# Reading a Designed Interface on a TraR/DksA Family Regulator, Change by Change

The surface covered here is a mixed one: a long helical face studded with charged side chains, with greasy patches between them, and beside it a smaller region of loops and helix around an exposed isoleucine. It belongs to a TraR/DksA family transcriptional regulator from an Anaerolineae bacterium, and the sequence may be one domain of that protein. Members of this family are known for acting directly on RNA polymerase.

Target sequence: MANERERLEQERRRTEEEIARLRSYLETELERGAGEDEDAPDTAADIYEREKTLALIRTLEDKLASIEHALHSTVVGRYGICERCGKEIEPGRLEIMPHTTLCVRCQAEVERQLGRRRPRSEDDDR

The binder is a small helical protein of 94 residues.

Starting binder: SEFEEFLEELARQLRDFQDLIDEREDEVQRRNLSDPEYPMEFVEIRMQLESIFSRFFDLKDDGPDGNPEPLRDLRRFLQDLEDEFDRFLYEIEQ

Co-folded model of the target and the binder:
């Protein structure tokens, strides 16, 4: 009955901890702005790992925002309702990804728009 | 039906793996086996699993008449991810 709320709270705590650990890792192990080793050149592996860590943090911050939104939705009685179309999100999807805000169809639509947005809106004589 | 049984089994495998990841991360932290790189590996594996879930829900709506090859590929990818996780866990215990 309250299982989804418990999973969201657990997921929020885990996501917050992951962000904190990755930021600490970035700042203490990968960051060169502190002046401790300013003369040493970064290796290709160091640059890759720093960029990968930053991308992961950004993704986790987006996930945290979705978790917070999903938690709010449980309070107002809208949990499991797709933000785009207003239809019910598949229950199995919510069980596994309790923070998801879009149904499968709308998620695919967003992904398609991201992949096809540059030339299609102005090419009417196709 | 066999198609529905396949989907239910794959969904169960996905859920079980998600629970396993959570359980093993808790165990790693309790045993103080932490290395700065471990949080990144857990995050990466979880993100890949979320991608597999998203793909699974896209594909299951095709029904039994849909092309089965993408679902078989997805199960293979899950197995590869599970193997990767097992190797990671083995390394941190050494």
């Amino acid at each position: 009955m309250a299982n989804e709320r418990e999973r969201l709270e657990q997921e929020r705590r885990r996501t917050e901890e992951e962000i904190a650990r990755l930021r600490s890792y970035l700042e203490t192990e990968l960051e060169r702005g502190a002046g401790e080793d300013e003369d040493a050149p970064d290796t290709a592996a160091d640059i890759y790992e720093r960029e990968k860590t930053l991308a992961l943090i950004r993704t986790l911050e987006d996930k945290l925002a979705s978790i917070e939104h999903a938690l709010h939705s449980t309070v107002v009685g809208r949990y499991g309702i797709c933000e785009r179309c207003g239809k019910e999100i598949e229950p199995g999807r919510l069980e596994i990804m309790p923070h998801t805000t879009l149904c499968v169809r709308c998620q695919a639509e967003v992904e398609r728009q991201l992949g096809r947005r540059r030339p299609r809106s102005e090419d009417d004589d196709r | 039906s066999e198609f529905e049984e396949f989907l239910e089994e794959l969904a169960r495998q996905l859920r079980d793996f998600q629970d396993l990841i959570d359980e093993r991360e808790d165990e790693v932290q309790r045993r103080n086996l932490s290395d700065p790189e471990y949080p990144m590996e857990f995050v990466e594996i979880r993100m890949q699993l979320e991608s597999i879930f998203s793909r699974f829900f896209d594909l299951k709506d095709d029904g039994p008449d849909g092309n089965p090859e993408p679902l078989r590929d997805l199960r293979r990818f899950l197995q590869d991810l599970e193997d990767e996780f097992d190797r990671f866990l083995y390394e941190i215990e050494q």

All structures and all effects on binding described here were computed by a structure prediction model; none was measured in a laboratory.

In the starting model, the binder's first helix ran past the target's Arg14, Arg21 and Ile96. A loop then crossed Leu22, Tyr25 and Leu56. The second helix lay along Glu18, Lys52, Thr59, Leu60 and Lys63, and its far end reached Gly92, Arg93 and Val104. The third helix had no listed contact with the target. Each variant below altered the incumbent, meaning the best design so far, and replaced it only if its predicted binding was better.

1. The first variant carried D19E in helix 1 and E37M in the loop. Predicted binding was essentially unchanged, so the incumbent stayed. Asp19 had made no steady contact with the target, and glutamate keeps its negative charge. Glu37 had sat near the target's Glu49, an unfavorable pairing of like charges that methionine would remove. The model did not place the new side chains reliably, however, so any compensating loss remains hidden.

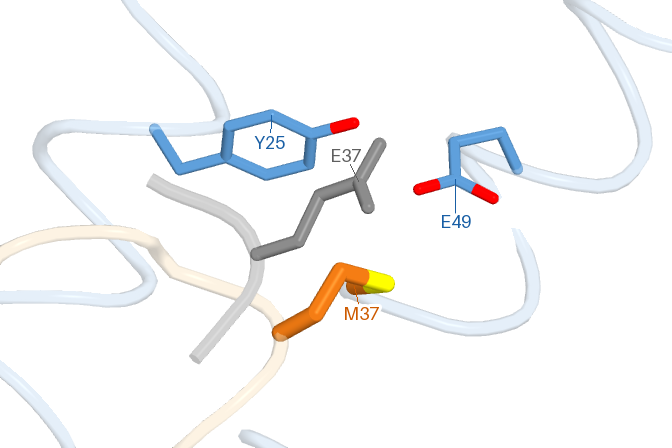
Close-up of E37M near the target's Tyr25 and Glu49, with the old side chain in gray, the new one in orange and the target's residues in blue. Dashes in these pictures mark polar contacts in a single prediction; the description keeps to bonds found in a majority of the models.

2. Next came R15A in helix 1 together with F57L in helix 2. Predicted binding was weaker, and neither change was kept. Arg15 had lain against the target's Ile96, while Phe57 had covered Gly92, Arg93 and Val104. Both replacements are smaller, so lost contact area is a plausible reason, though the variant's pose was too uncertain to show it. The two effects cannot be separated.

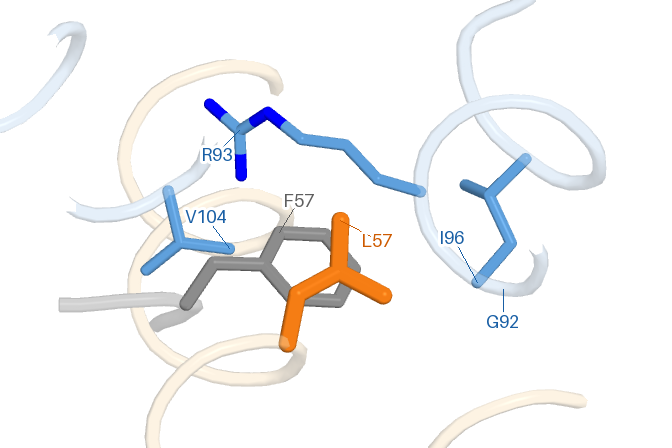
Close-up of F57L, with the target's Gly92, Arg93, Ile96 and Val104.

3. This variant combined R46D and E50K, both in helix 2. The pair was predicted to impair binding, and the incumbent was retained. Arg46 had formed a salt bridge with the target's Glu18, despite having Arg14 nearby, and Glu50 had formed one with Lys63 while also touching Met97. Each change reversed a charge, which would probably set like against like at both places. No reliable pose was available to confirm that.

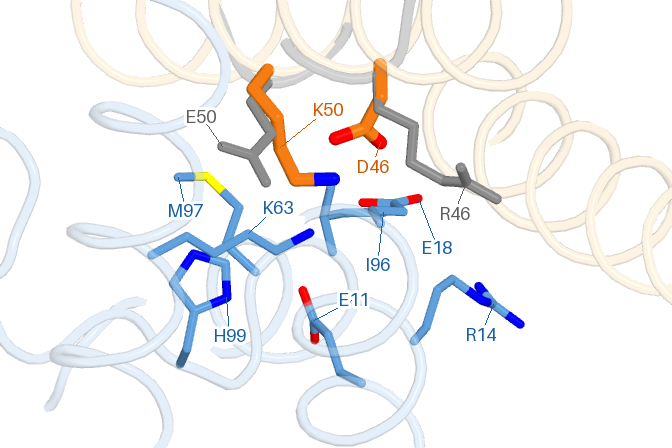
Close-up of R46D and E50K, with the target's Glu11, Arg14, Glu18, Lys63, Ile96, Met97 and His99.

4. Here P36A in the loop was paired with D61Y near the far end of helix 2. The modelled interface improved, and both changes were carried forward. Asp61 had been close to the target's Glu90, negative beside negative; Tyr61 instead lay against Glu90 and Val104. Replacing that repulsion with aromatic surface may have helped. Ala36 gave up Pro36's contact with Tyr25, while the binder's Met40 gained one with Lys52. Since the changes arrived together, neither can claim the gain alone.

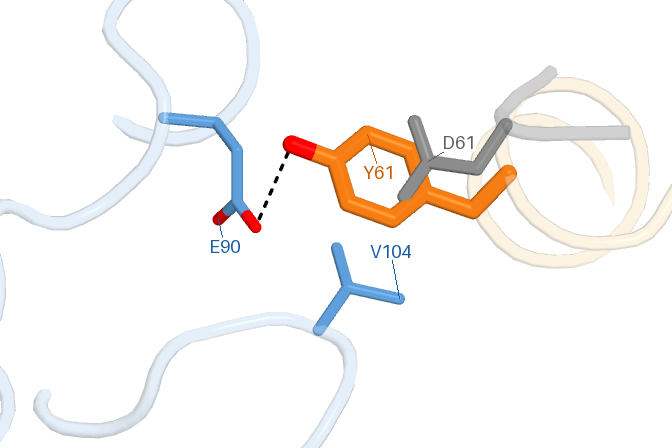
Close-up of D61Y, with the target's Glu90 and Val104.

5. Helix 2 changed again, with R46Q and E50D. Predicted binding was reduced by a large margin, and the incumbent stood. Glutamine has no charge to offer the target's Glu18, and aspartate keeps the charge of Glu50 on a shorter side chain, perhaps too short to serve Lys63 as well. With no trustworthy pose, that remains an inference, and the damage cannot be divided between the two.

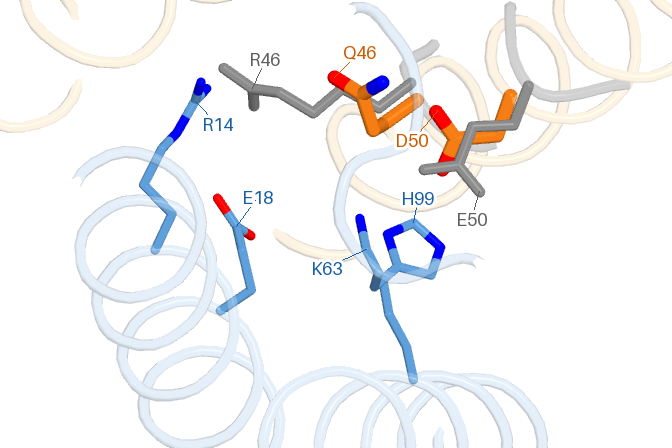
Close-up of R46Q and E50D, with the target's Arg14, Glu18, Lys63 and His99.

6. The next pair was E25I in helix 1 and Y61D, which restored the original residue at position 61. Predicted binding was weaker, so Glu25 and Tyr61 both remained. Glu25 had bridged the target's Arg14 and Arg21, and Ile25 found no steady partner. Asp61 gained a salt bridge with Arg105 but gave up Tyr61's contacts with Glu90 and Val104. An uncharged side chain facing two arginines is a likely handicap, although the binder's Asp26 picked up a salt bridge with Arg14.

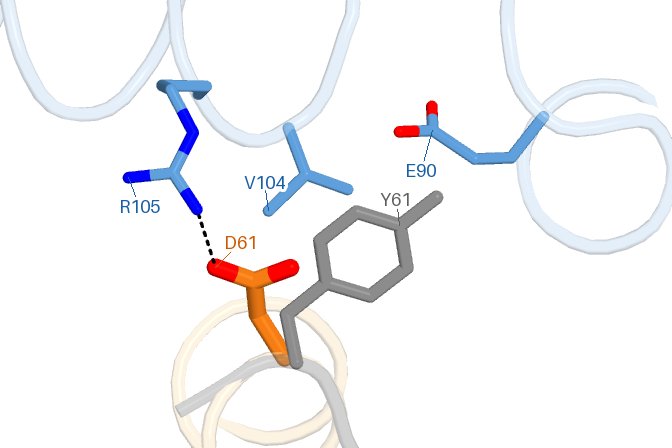
Close-up of Y61D, with the target's Glu90, Val104 and Arg105.

7. E50R and R55E, both in helix 2, formed the next variant. Together they were predicted to be very harmful, and neither was adopted. Arg55 had made no steady contact with the target, whereas Glu50 had held a salt bridge with Lys63. Arginine there would place positive charge near positive charge, a probable contributor. The pose was again unreliable, and a part played by R55E cannot be excluded.

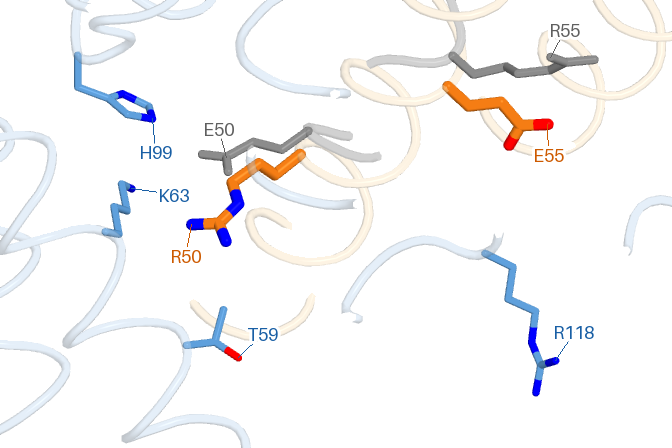
Close-up of E50R and R55E, with the target's Thr59, Lys63, His99 and Arg118.

8. This variant joined R15L in helix 1 to F53S in helix 2. Predicted binding was much stronger, and both changes entered the incumbent. Arg15 had by now only grazed the target's Glu95; Leu15 settled against Glu95 and Ile96, a sensible match of nonpolar side chains at the isoleucine. Phe53 had touched Ile96, while the smaller Ser53 rested on Met97. Elsewhere, Phe57 gained contact with Met97, but Glu25 lost its salt bridge with Arg21 and Met40 lost contacts with Lys52 and Leu56. This mixed exchange does not fully explain so large a gain, nor does it show which change mattered more.

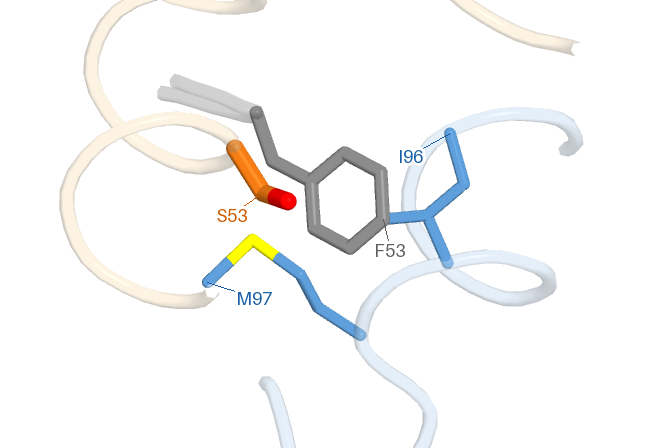
Close-up of F53S, with the target's Ile96 and Met97.

9. Two neighbors near the end of helix 2 changed next: D58V and Y61K. Predicted binding was about the same, and the incumbent was kept. Asp58 had a salt bridge with the target's Arg117 but also sat near the like-charged Glu111, so losing it may have cost little overall. Val58 only brushed Val104. Lys61 still lay on Val104, without Tyr61's contact with Glu90. Position 61 therefore seemed able to accept a long side chain other than tyrosine, at least in this pairing.

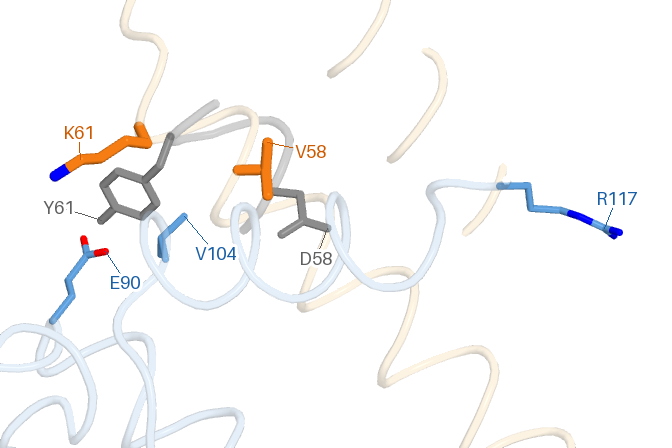
Close-up of D58V and Y61K, with the target's Glu90, Val104 and Arg117.

10. M40A in the loop was combined with R46H in helix 2. The modelled interface deteriorated badly, and both original residues stayed. Met40 had covered the target's Arg21 and Leu22, and Arg46 had paired with Glu18 while lying along Arg14. Alanine offers far less nonpolar surface, and histidine is a less dependable positive charge; either could have contributed. The new pose was too uncertain to tell.

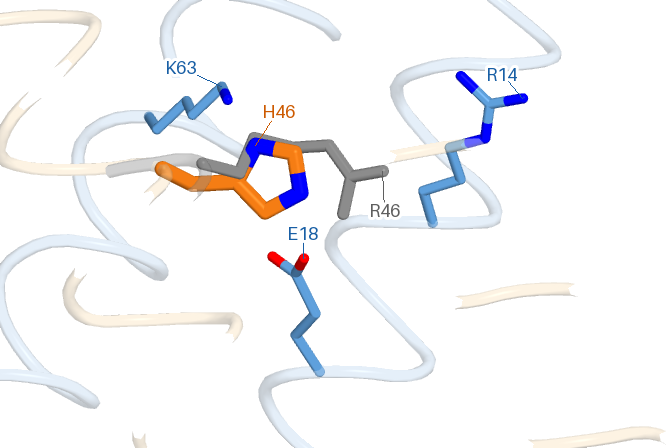
Close-up of R46H, with the target's Arg14, Glu18 and Lys63.

11. Helix 2 then received M47K and S53D. Predicted binding was far weaker, and the incumbent did not change. Met47 had covered the target's Leu56, Thr59 and Leu60, while Lys47 had no steady contact; a charged side chain probably suits that largely nonpolar patch poorly. Asp53 did find partners, a hydrogen bond to Tyr48 and a salt bridge with Lys52, but in a different pose of the binder. New polar contacts did not make up for the change.

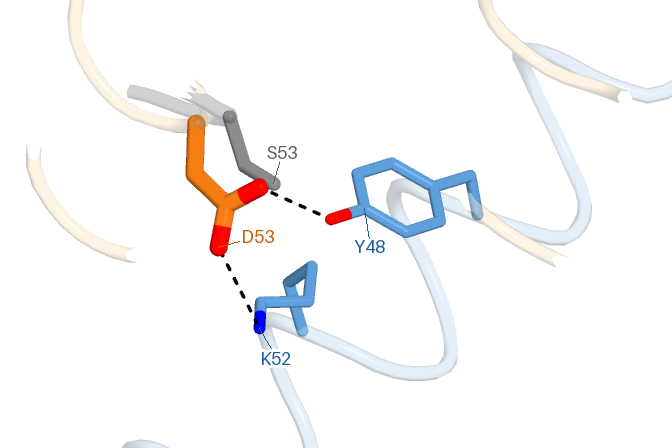
Close-up of S53D, with the old binder laid onto the new pose and the target's Tyr48 and Lys52 shown.

12. M47L in helix 2 appeared alongside Q94N at the tail of the chain. The pair was predicted to improve binding, and both changes were carried forward. Leu47 kept the contacts with the target's Thr59 and Leu60 but not the one with Leu56, which Met40 took up instead. Val43 also gained contact with Leu60. Leucine keeps this patch covered by nonpolar surface, which fits the result. Position 94 touched nothing steadily before or after, so the contacts suggest no role for Q94N, though it was never tested separately.

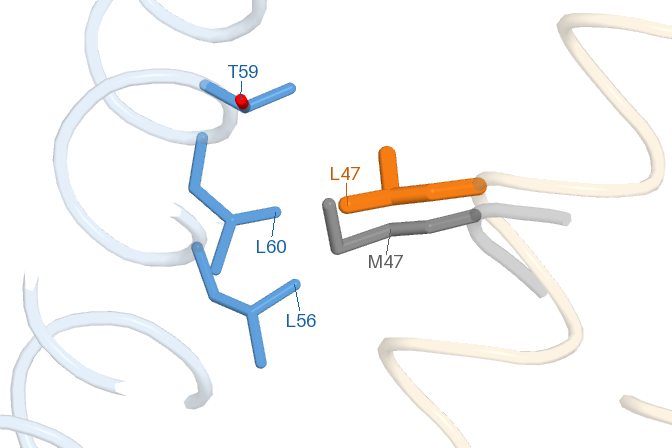
Close-up of M47L, with the target's Leu56, Thr59 and Leu60.

13. M40P in the loop came with D83R in helix 3. Predicted binding was reduced, and the incumbent kept Met40 and Asp83. Met40 had been lying across the target's Leu22, Tyr25, Lys52, Thr53 and Leu56; Pro40 merely grazed Leu22 and Glu49. The loss of that broad nonpolar cover is the likeliest reason, since position 83 had no steady contact with either residue.

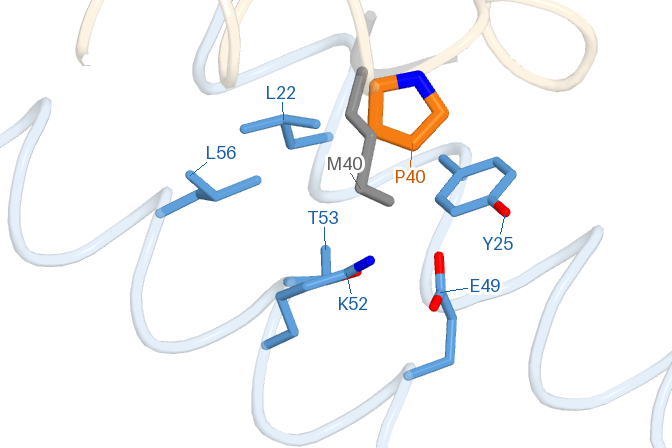
Close-up of M40P, with the target's Leu22, Tyr25, Glu49, Lys52, Thr53 and Leu56.

14. Tyrosine was introduced twice, as D22Y in helix 1 and D58Y in helix 2. The result was predicted to be harmful, and both aspartates remained. Asp22 had formed a salt bridge with the target's Arg14. Tyr22 lay against Arg14 and hydrogen-bonded to Glu11, but it lacked the negative charge, which may explain part of the decline. Tyr58 moved away from the like charge of Glu111, yet only skimmed Val104.

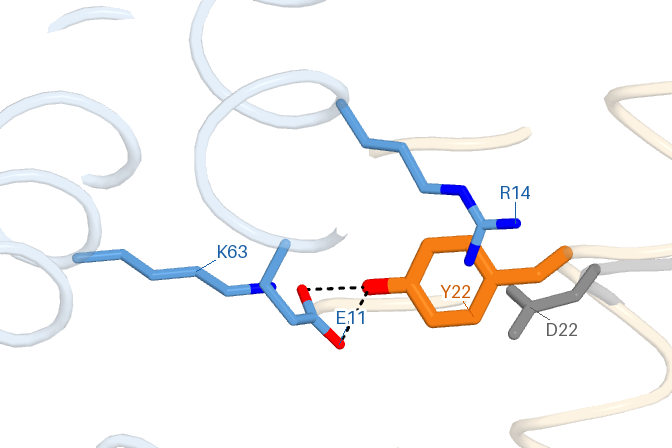
Close-up of D22Y, with the target's Glu11, Arg14 and Lys63.

15. A11D in helix 1 was joined to E50R in helix 2. Predicted binding fell sharply, so the incumbent held. Ala11 had only lightly touched the target's Ile96, where an aspartate would bring charge to a nonpolar neighbor. Glu50 had both lain along Lys63 and formed a salt bridge with it, and arginine would oppose that lysine. Charge is a plausible common theme, but the uncertain pose leaves the shares unresolved.

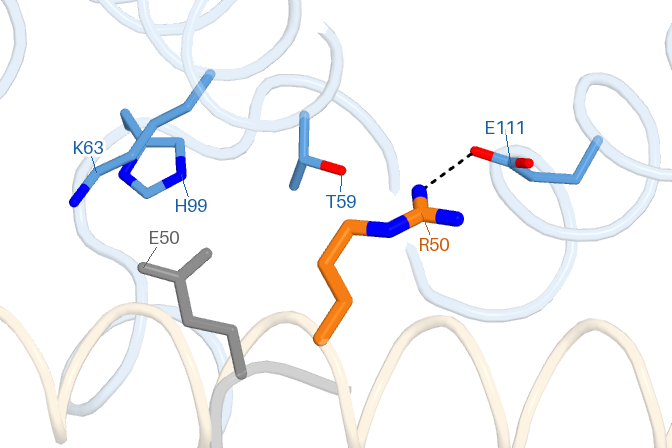
Close-up of E50R, with the target's Thr59, Lys63, His99 and Glu111.

16. P39A in the loop was paired with F77K in helix 3. Predicted binding was effectively unchanged, and the incumbent stayed as it was. Pro39 had rested on the target's Tyr25, while Ala39 barely met Arg21. The binder's Ala36 took over contact with Tyr25, which may have offset the loss. Position 77 had no steady contact before or after.

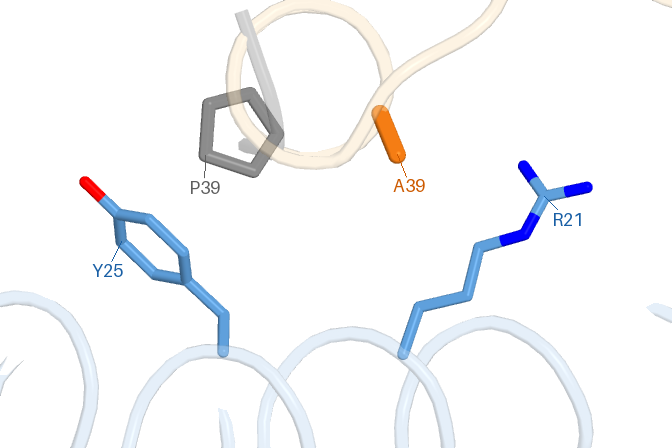
Close-up of P39A, with the target's Arg21 and Tyr25.

The best design overall was therefore the incumbent left by the variant with M47L and Q94N. It combined P36A, D61Y, R15L, F53S, M47L and Q94N, and its predicted binding was far stronger than that of the starting binder.

Final binder: SEFEEFLEELARQLLDFQDLIDEREDEVQRRNLSDAEYPMEFVEIRLQLESISSRFFDLKYDGPDGNPEPLRDLRRFLQDLEDEFDRFLYEIEN

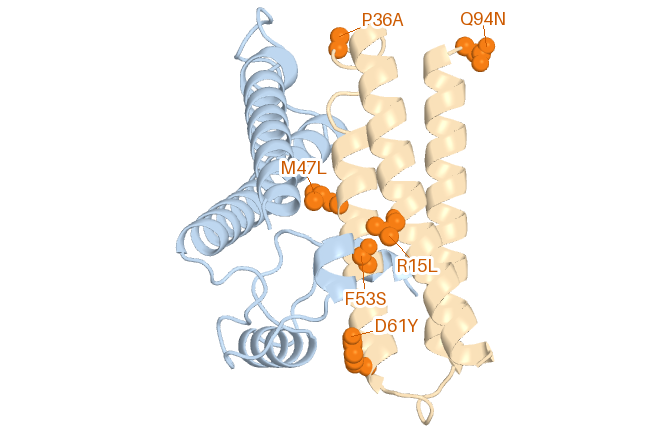
The whole final complex, with the target in pale blue, the binder in pale orange and the side chains that differ from the start as orange spheres.

What does this target want from a binder? The predictions favor nonpolar side chains over its greasy patches. Met40 should stay large and flexible across Leu22, Tyr25 and Leu56, as the variants with alanine or proline there both declined. Position 47 favors leucine over Thr59 and Leu60, with methionine workable and lysine a poor prospect. Leu15 suits Ile96, and Phe57 is worth keeping over Gly92, Arg93 and Ile96.

Between those patches, the predictions favor matching charge. Glu50 belongs opposite Lys63: variants with lysine, arginine or even the shorter aspartate all weakened. Arg46 belongs opposite Glu18, since aspartate, glutamine and histidine each came with a decline. Asp22 facing Arg14, and Glu25 near Arg14 and Arg21, also look worth preserving. All these changes had companions, so the evidence is strongest where different pairings agree, as at positions 40, 46 and 50.

Other positions allow more freedom. Tyr61 is favored beside Glu90 and Val104, although lysine was tolerated alongside D58V. Ser53 belongs to the best design, but its own contribution is unknown. Position 39 accepted alanine in company with F77K. The main things to avoid are reversed charges opposite Glu18 and Lys63, a charged side chain over Thr59 and Leu60, and a small or rigid residue in place of Met40.